A surface where a loop runs between helices poses a mixed chemical problem: a partner has to cover nonpolar side chains while giving nearby charges and exposed backbone groups something in exchange for the water they lose. The target here, a nitroreductase family protein from Anaerostipes, presents such a surface to a nanobody. All structures and outcomes are computed rather than measured, with each substitution's effect inferred from how a structure prediction rates the interface.

Target sequence: MNRVMISEKAKTVFDVISSRRSCRAYQEKDIPDEELNLILAAGRMAPSGGNSKTARVIVFLREDIITELESRVQYEFAGMLYKEGMYKSLYSTIKKAREKNLHFTYGAPVLILLANKKEYENRIADCAVMAENMMIAAASLEIGSCYVNQVHWLSDNVYIRNFLEMYGLEKDEDICASLILGYPDQAFGDRIDRGNKTLIYK

Starting nanobody: QVQLQESGGGLVEAGGSLRLSCLGSGLTDPFKEMGWFRQAPGKEREFVASIFWSGGSTNYADSVKGRFTISRDNAKNTVYLQMSSLKPEDTAVYYCAGSRPDRPQVWGQGTQVTVSS

Residues are numbered sequentially along each chain, not by an antibody convention. The starting design is the first reference, and a variant that improves on the reference replaces it.

Round 1 makes R103G in the binder's CDR3, where Arg103 has no consistent contact with the target. Predicted binding is greatly reduced, and the variant cannot be placed reliably. The contacts do not explain this, though glycine may make the loop too flexible.

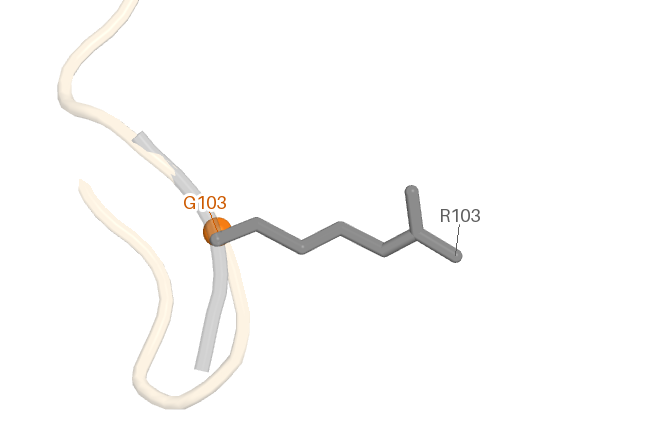
R103G overlaid on the reference pose, with the old side chain gray and the new residue orange; target residues, blue in other close-ups, are too distant to appear. The close-ups each come from a single predicted structure, whose polar contacts are dashed; the discussion ignores those that don't recur across predictions.

Round 2 combines K32N and E33R in CDR1. Lys32 rests against the target's Glu84. Glu33 lies against the target's Leu81 and Tyr82, hydrogen-bonds to the Tyr82 backbone and forms a salt bridge with Arg98. The pair is computed to be strongly unfavorable, leaving no dependable binding mode. Placing a positive charge opposite Arg98 is a plausible cause, but the two effects cannot be separated.

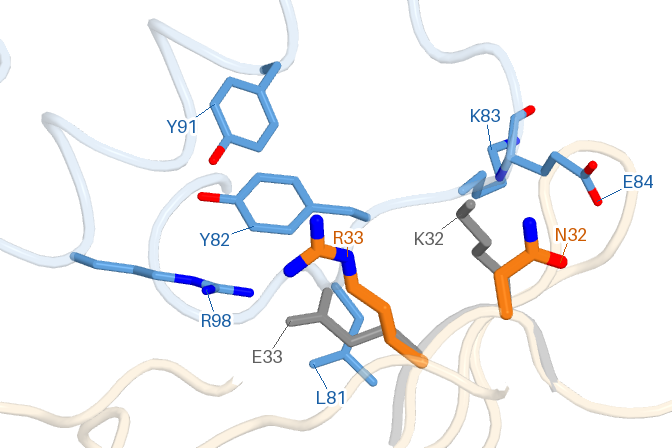
K32N and E33R overlaid on the reference pose, near target Leu81, Tyr82, Glu84 and Arg98.

Round 3 pairs K32H, at the contact with target Glu84, with G35Y, at a CDR1 glycine that only grazes target Leu81. Together they are predicted to impair binding severely. No well-defined complex emerges, perhaps because tyrosine needs more room than position 35 offers, although the histidine may also contribute.

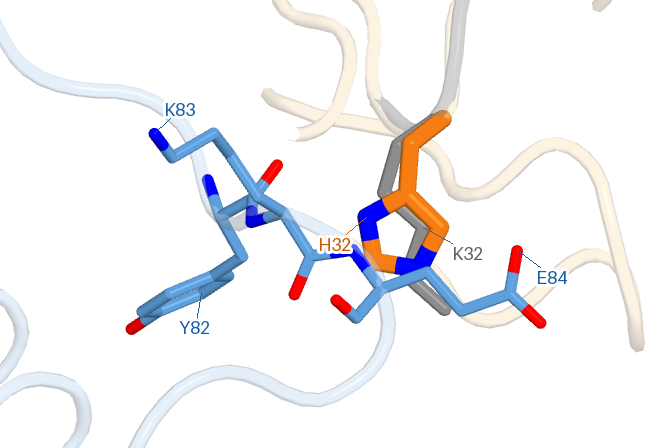
K32H overlaid on the reference pose, beside target Tyr82, Lys83 and Glu84.

In round 4, D102Y replaces a CDR3 aspartate that brushes the target's Lys83. The substitution is predicted to be harmful. The tyrosine finds no lasting partner, so it may give up a weak attraction to the lysine for nothing in return.

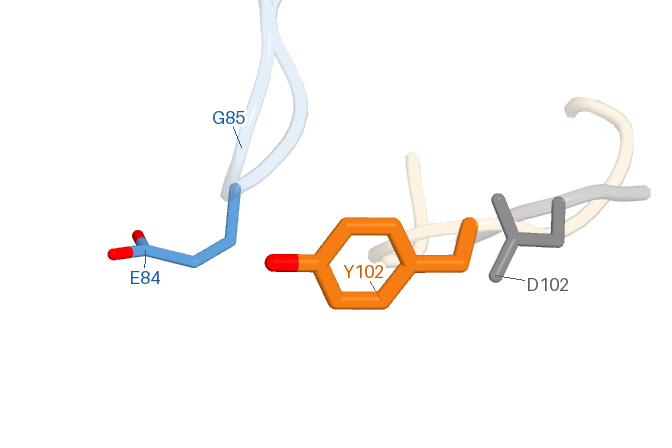
D102Y with target Glu84 and Gly85.

Round 5 introduces M34A in CDR1, where Met34 has only marginal contact with target Leu81. Predicted binding is improved, and this variant becomes the reference. Ala34 touches Leu81 just as lightly, but two framework interactions appear: the binder's Arg45 hydrogen-bonds to the backbone of target Tyr75, and its Glu46 forms a salt bridge with target Lys100. The benefit seems indirect, with the smaller residue perhaps letting the framework settle against the target.

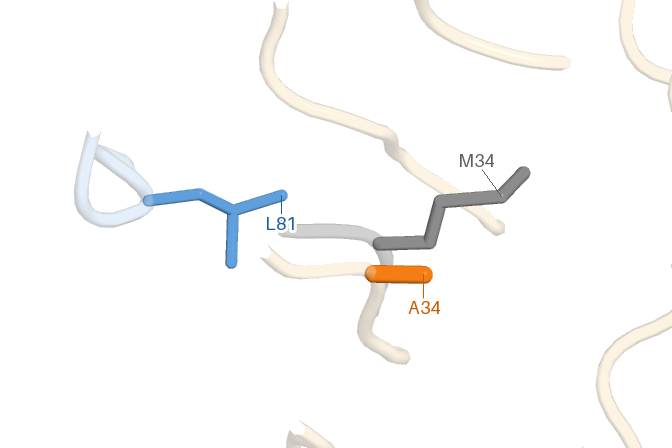
M34A with target Leu81.

Round 6 applies K32R and E33Y to the Ala34 reference, changing the residues that meet target Glu84 and the group of Leu81, Tyr82 and Arg98. The combination is computed to be unfavorable. The nanobody docks differently: Arg32 lies against target Tyr75 and Gly79 and pairs with Glu76, while Tyr33 contacts target Gly79 and Met80 and hydrogen-bonds to Glu76 and Asn157. These interactions apparently do not make up for the original arrangement.

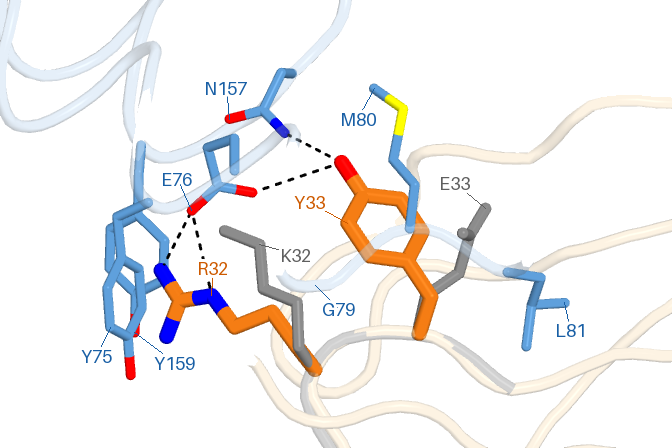
K32R and E33Y near target Tyr75, Glu76, Gly79, Met80 and Asn157, with the reference binder overlaid on the new pose.

Round 7 joins E33M, at the partner of target Tyr82 and Arg98, with A34Y, at the fringe of target Leu81. Predicted binding is sharply reduced, and the binder's placement becomes uncertain. Methionine cannot keep the salt bridge, and tyrosine adds bulk where trimming helped; either or both could be responsible.

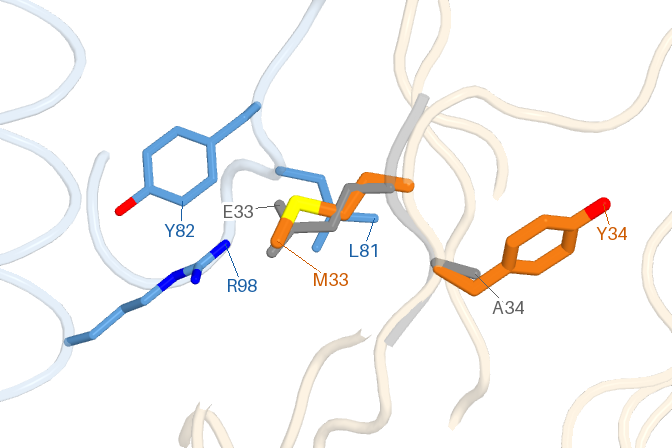
E33M and A34Y overlaid on the reference pose, near target Leu81, Tyr82 and Arg98.

Round 8 makes R103G in the Ala34 reference, where the backbone of Arg103 hydrogen-bonds to target Lys83. It is predicted to be very harmful here too. The binder takes another orientation, with Gly103 just reaching target Arg98. Since glycine retains the backbone groups, and also fares badly when this bond is absent, the arginine probably helps maintain the shape of CDR3.

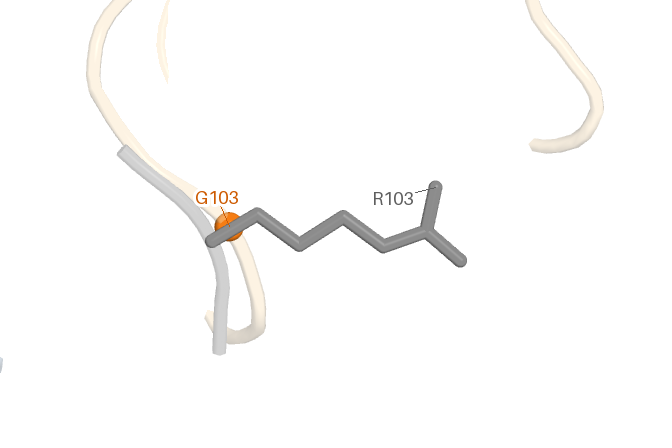
R103G with the reference binder overlaid on the new pose and no target residue near enough to draw.

Round 9 tests Q105L in CDR3. Gln105 hydrogen-bonds to the target backbone at Gly79 and Leu81 while lying against Met80 and Leu81. The substitution is computed to be highly unfavorable, and no credible pose results. Leucine is similar in size but lacks the amide, which points to the hydrogen bonds as the important loss.

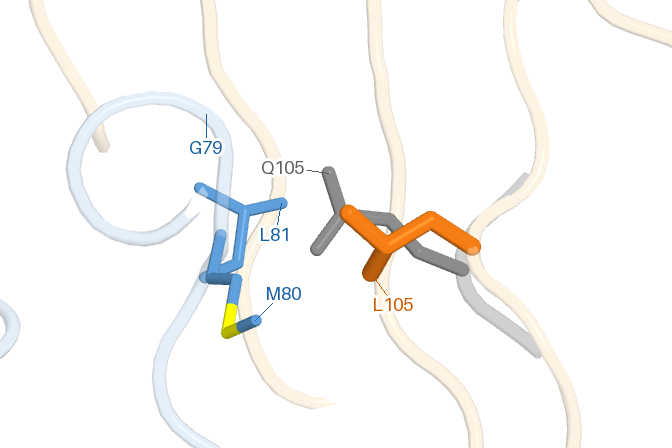
Q105L with target Gly79, Met80 and Leu81.

In round 10, E33W alone replaces the glutamate that engages target Leu81, Tyr82 and Arg98. It is predicted to impair binding greatly, leaving the complex poorly defined. A bulky, neutral indole presumably cannot reproduce the carboxylate's interactions with both backbone and arginine.

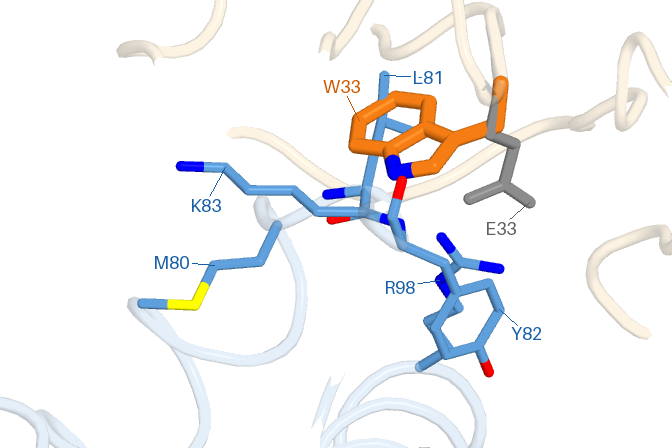
E33W overlaid on the reference pose, near target Met80, Leu81, Tyr82, Lys83 and Arg98.

Round 11 makes G35I, at the glycine that skims target Leu81. Predicted binding is much reduced, with no reliable placement. Although isoleucine could suit a neighboring leucine chemically, the result suggests that there is little space here, in keeping with the earlier variant containing G35Y.

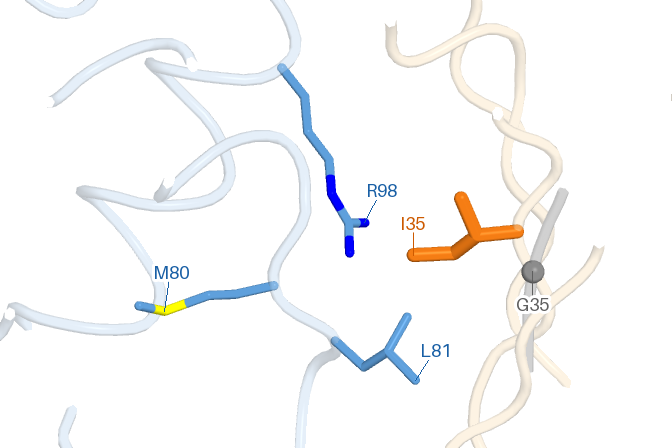
G35I with target Met80, Leu81 and Arg98.

Round 12 introduces Q105I, at the glutamine bonded to the backbone of target Gly79 and Leu81. This is computed to be strongly unfavorable. As with leucine, no convincing complex forms, reinforcing the inference that nonpolar contact cannot replace these hydrogen bonds.

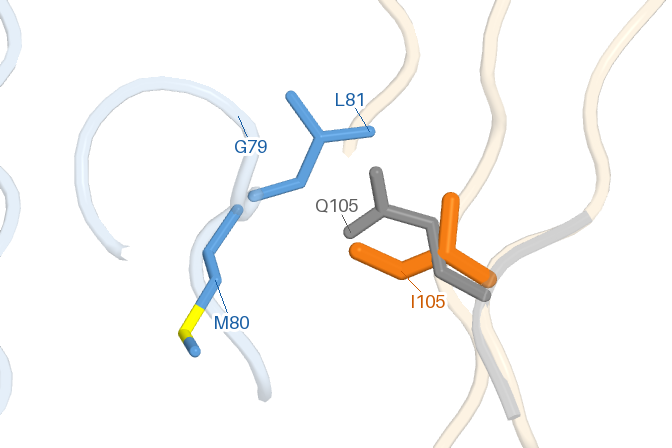
Q105I with target Gly79, Met80 and Leu81.

Round 13 makes R100Q in CDR3, where Arg100 has a glancing contact with target Lys83. The substitution is predicted to be helpful and joins M34A in the reference. Gln100 remains at the edge of Lys83, while the binder's Glu33 gains a hydrogen bond to target Tyr91. Removing a positive charge near the lysine may relieve repulsion.

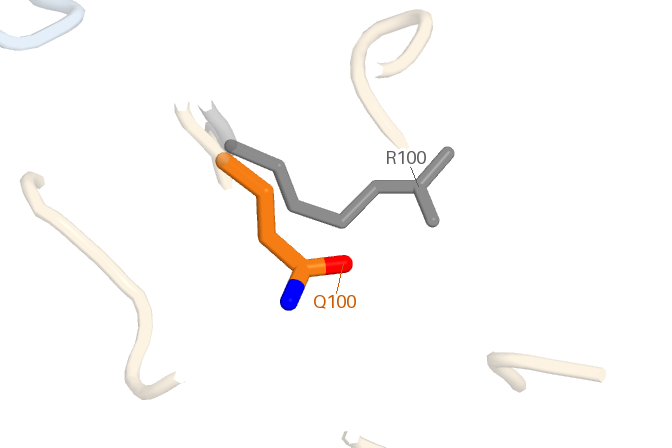
R100Q, with no target residue near enough to draw.

Round 14 combines F31L and K32Y in CDR1. Phe31 has no persistent target contact, and Lys32 now forms a salt bridge with target Glu84 as well as resting against it. Predicted binding is improved, and both substitutions enter the reference. Leu31 stays out of steady contact, but Tyr32 spreads across target Tyr82, Lys83 and Glu84 and hydrogen-bonds to Tyr91. The binder's Ser50 gains a hydrogen bond to target Arg98, while its Glu33 and Phe52 lose their contacts with Tyr91. Broader coverage by the aromatic ring is a reasonable explanation, though no variant separates it from the effect of F31L.

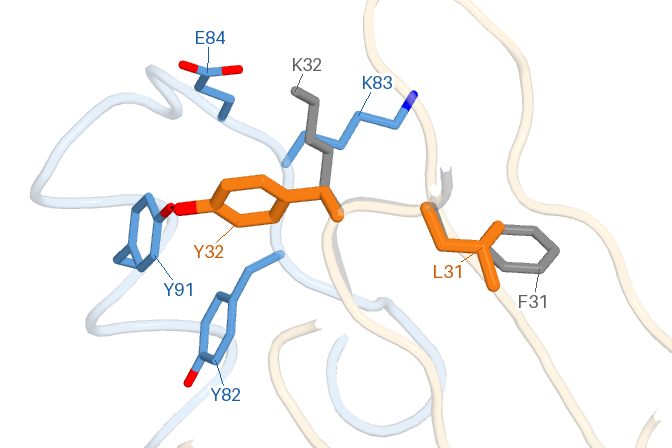
F31L and K32Y with target Tyr82, Lys83, Glu84 and Tyr91.

Round 15 tests Q105Y, at the glutamine that still spans target Gly79 to Leu81. It is predicted to be harmful. Tyr105 keeps a hydrogen bond to the Leu81 backbone and contacts target Met80, Leu81 and Lys83, but the Gly79 bond disappears, and the binder's Glu33 no longer lies against Leu81. Retaining part of the hydrogen bonding may explain why the penalty is milder than with leucine or isoleucine.

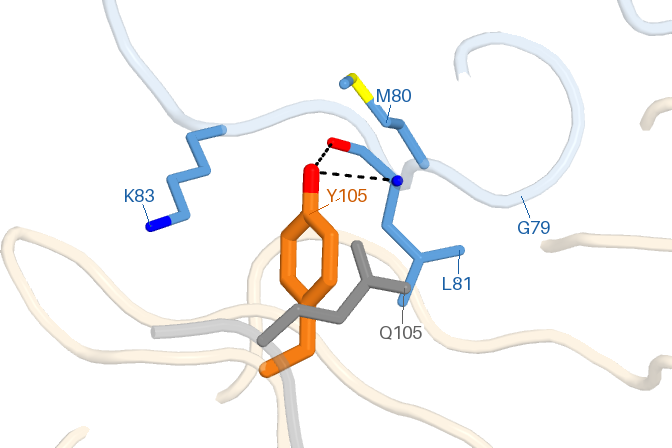
Q105Y with target Gly79, Met80, Leu81 and Lys83.

In round 16, E33V replaces the glutamate linking the target's Tyr82 backbone and Arg98. Predicted binding is greatly reduced. Val33 keeps only the contact with target Leu81, and the binder shifts. Its Phe52 picks up target Lys83 and Glu84, but its Tyr32, Glu44 and Glu46 lose target Tyr82, Tyr75 and Lys100, respectively. Every variant lacking Glu33 fares worse, suggesting that its polar interactions hold the wider interface in register.

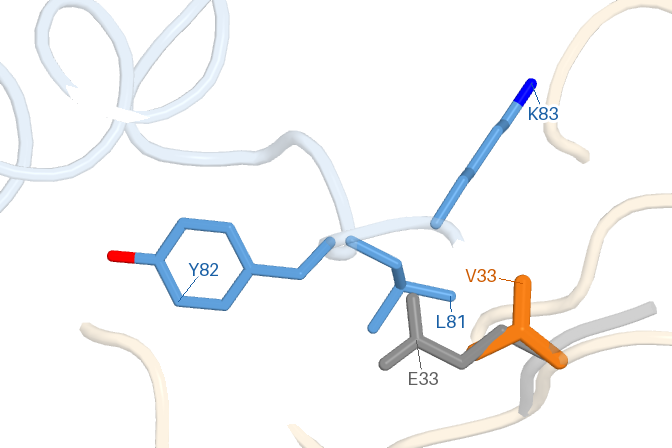
E33V near target Leu81, Tyr82 and Lys83, with the reference binder overlaid on the new pose.

The best design is the reference from round 14, carrying F31L, K32Y, M34A and R100Q. Its predicted binding is greatly improved over the start, and its interface is modelled with confidence.

Final nanobody: QVQLQESGGGLVEAGGSLRLSCLGSGLTDPLYEAGWFRQAPGKEREFVASIFWSGGSTNYADSVKGRFTISRDNAKNTVYLQMSSLKPEDTAVYYCAGSQPDRPQVWGQGTQVTVSS

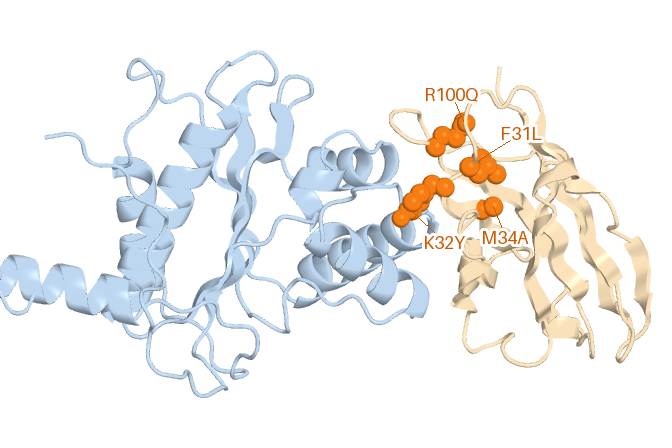
The final complex, with the target pale blue, the binder pale orange and the side chains that differ from the start as orange spheres.

The predictions favor a binder that recognizes the target's backbone from Gly79 to Tyr82 through polar side chains: glutamate at 33, which also pairs with target Arg98, glutamine at 105 and the accompanying serine at 99. Around these, the binder's Phe37, Phe47 and Phe52 cover target Leu81, Arg98 and Tyr82, its Glu44 and Arg45 meet Tyr75, and its Glu46 and Ser50 engage Lys100 and Arg98. These surrounding positions, like Ser99, are untested by substitution.

The predictions also favor tyrosine at 32 together with leucine at 31, a small alanine at 34 and a neutral glutamine at 100. They disfavor exchanging Glu33 or Gln105 for nonpolar or aromatic residues, adding bulk at Gly35, and replacing Asp102 with tyrosine or Arg103 with glycine, even though those last three side chains have little direct contact with the target.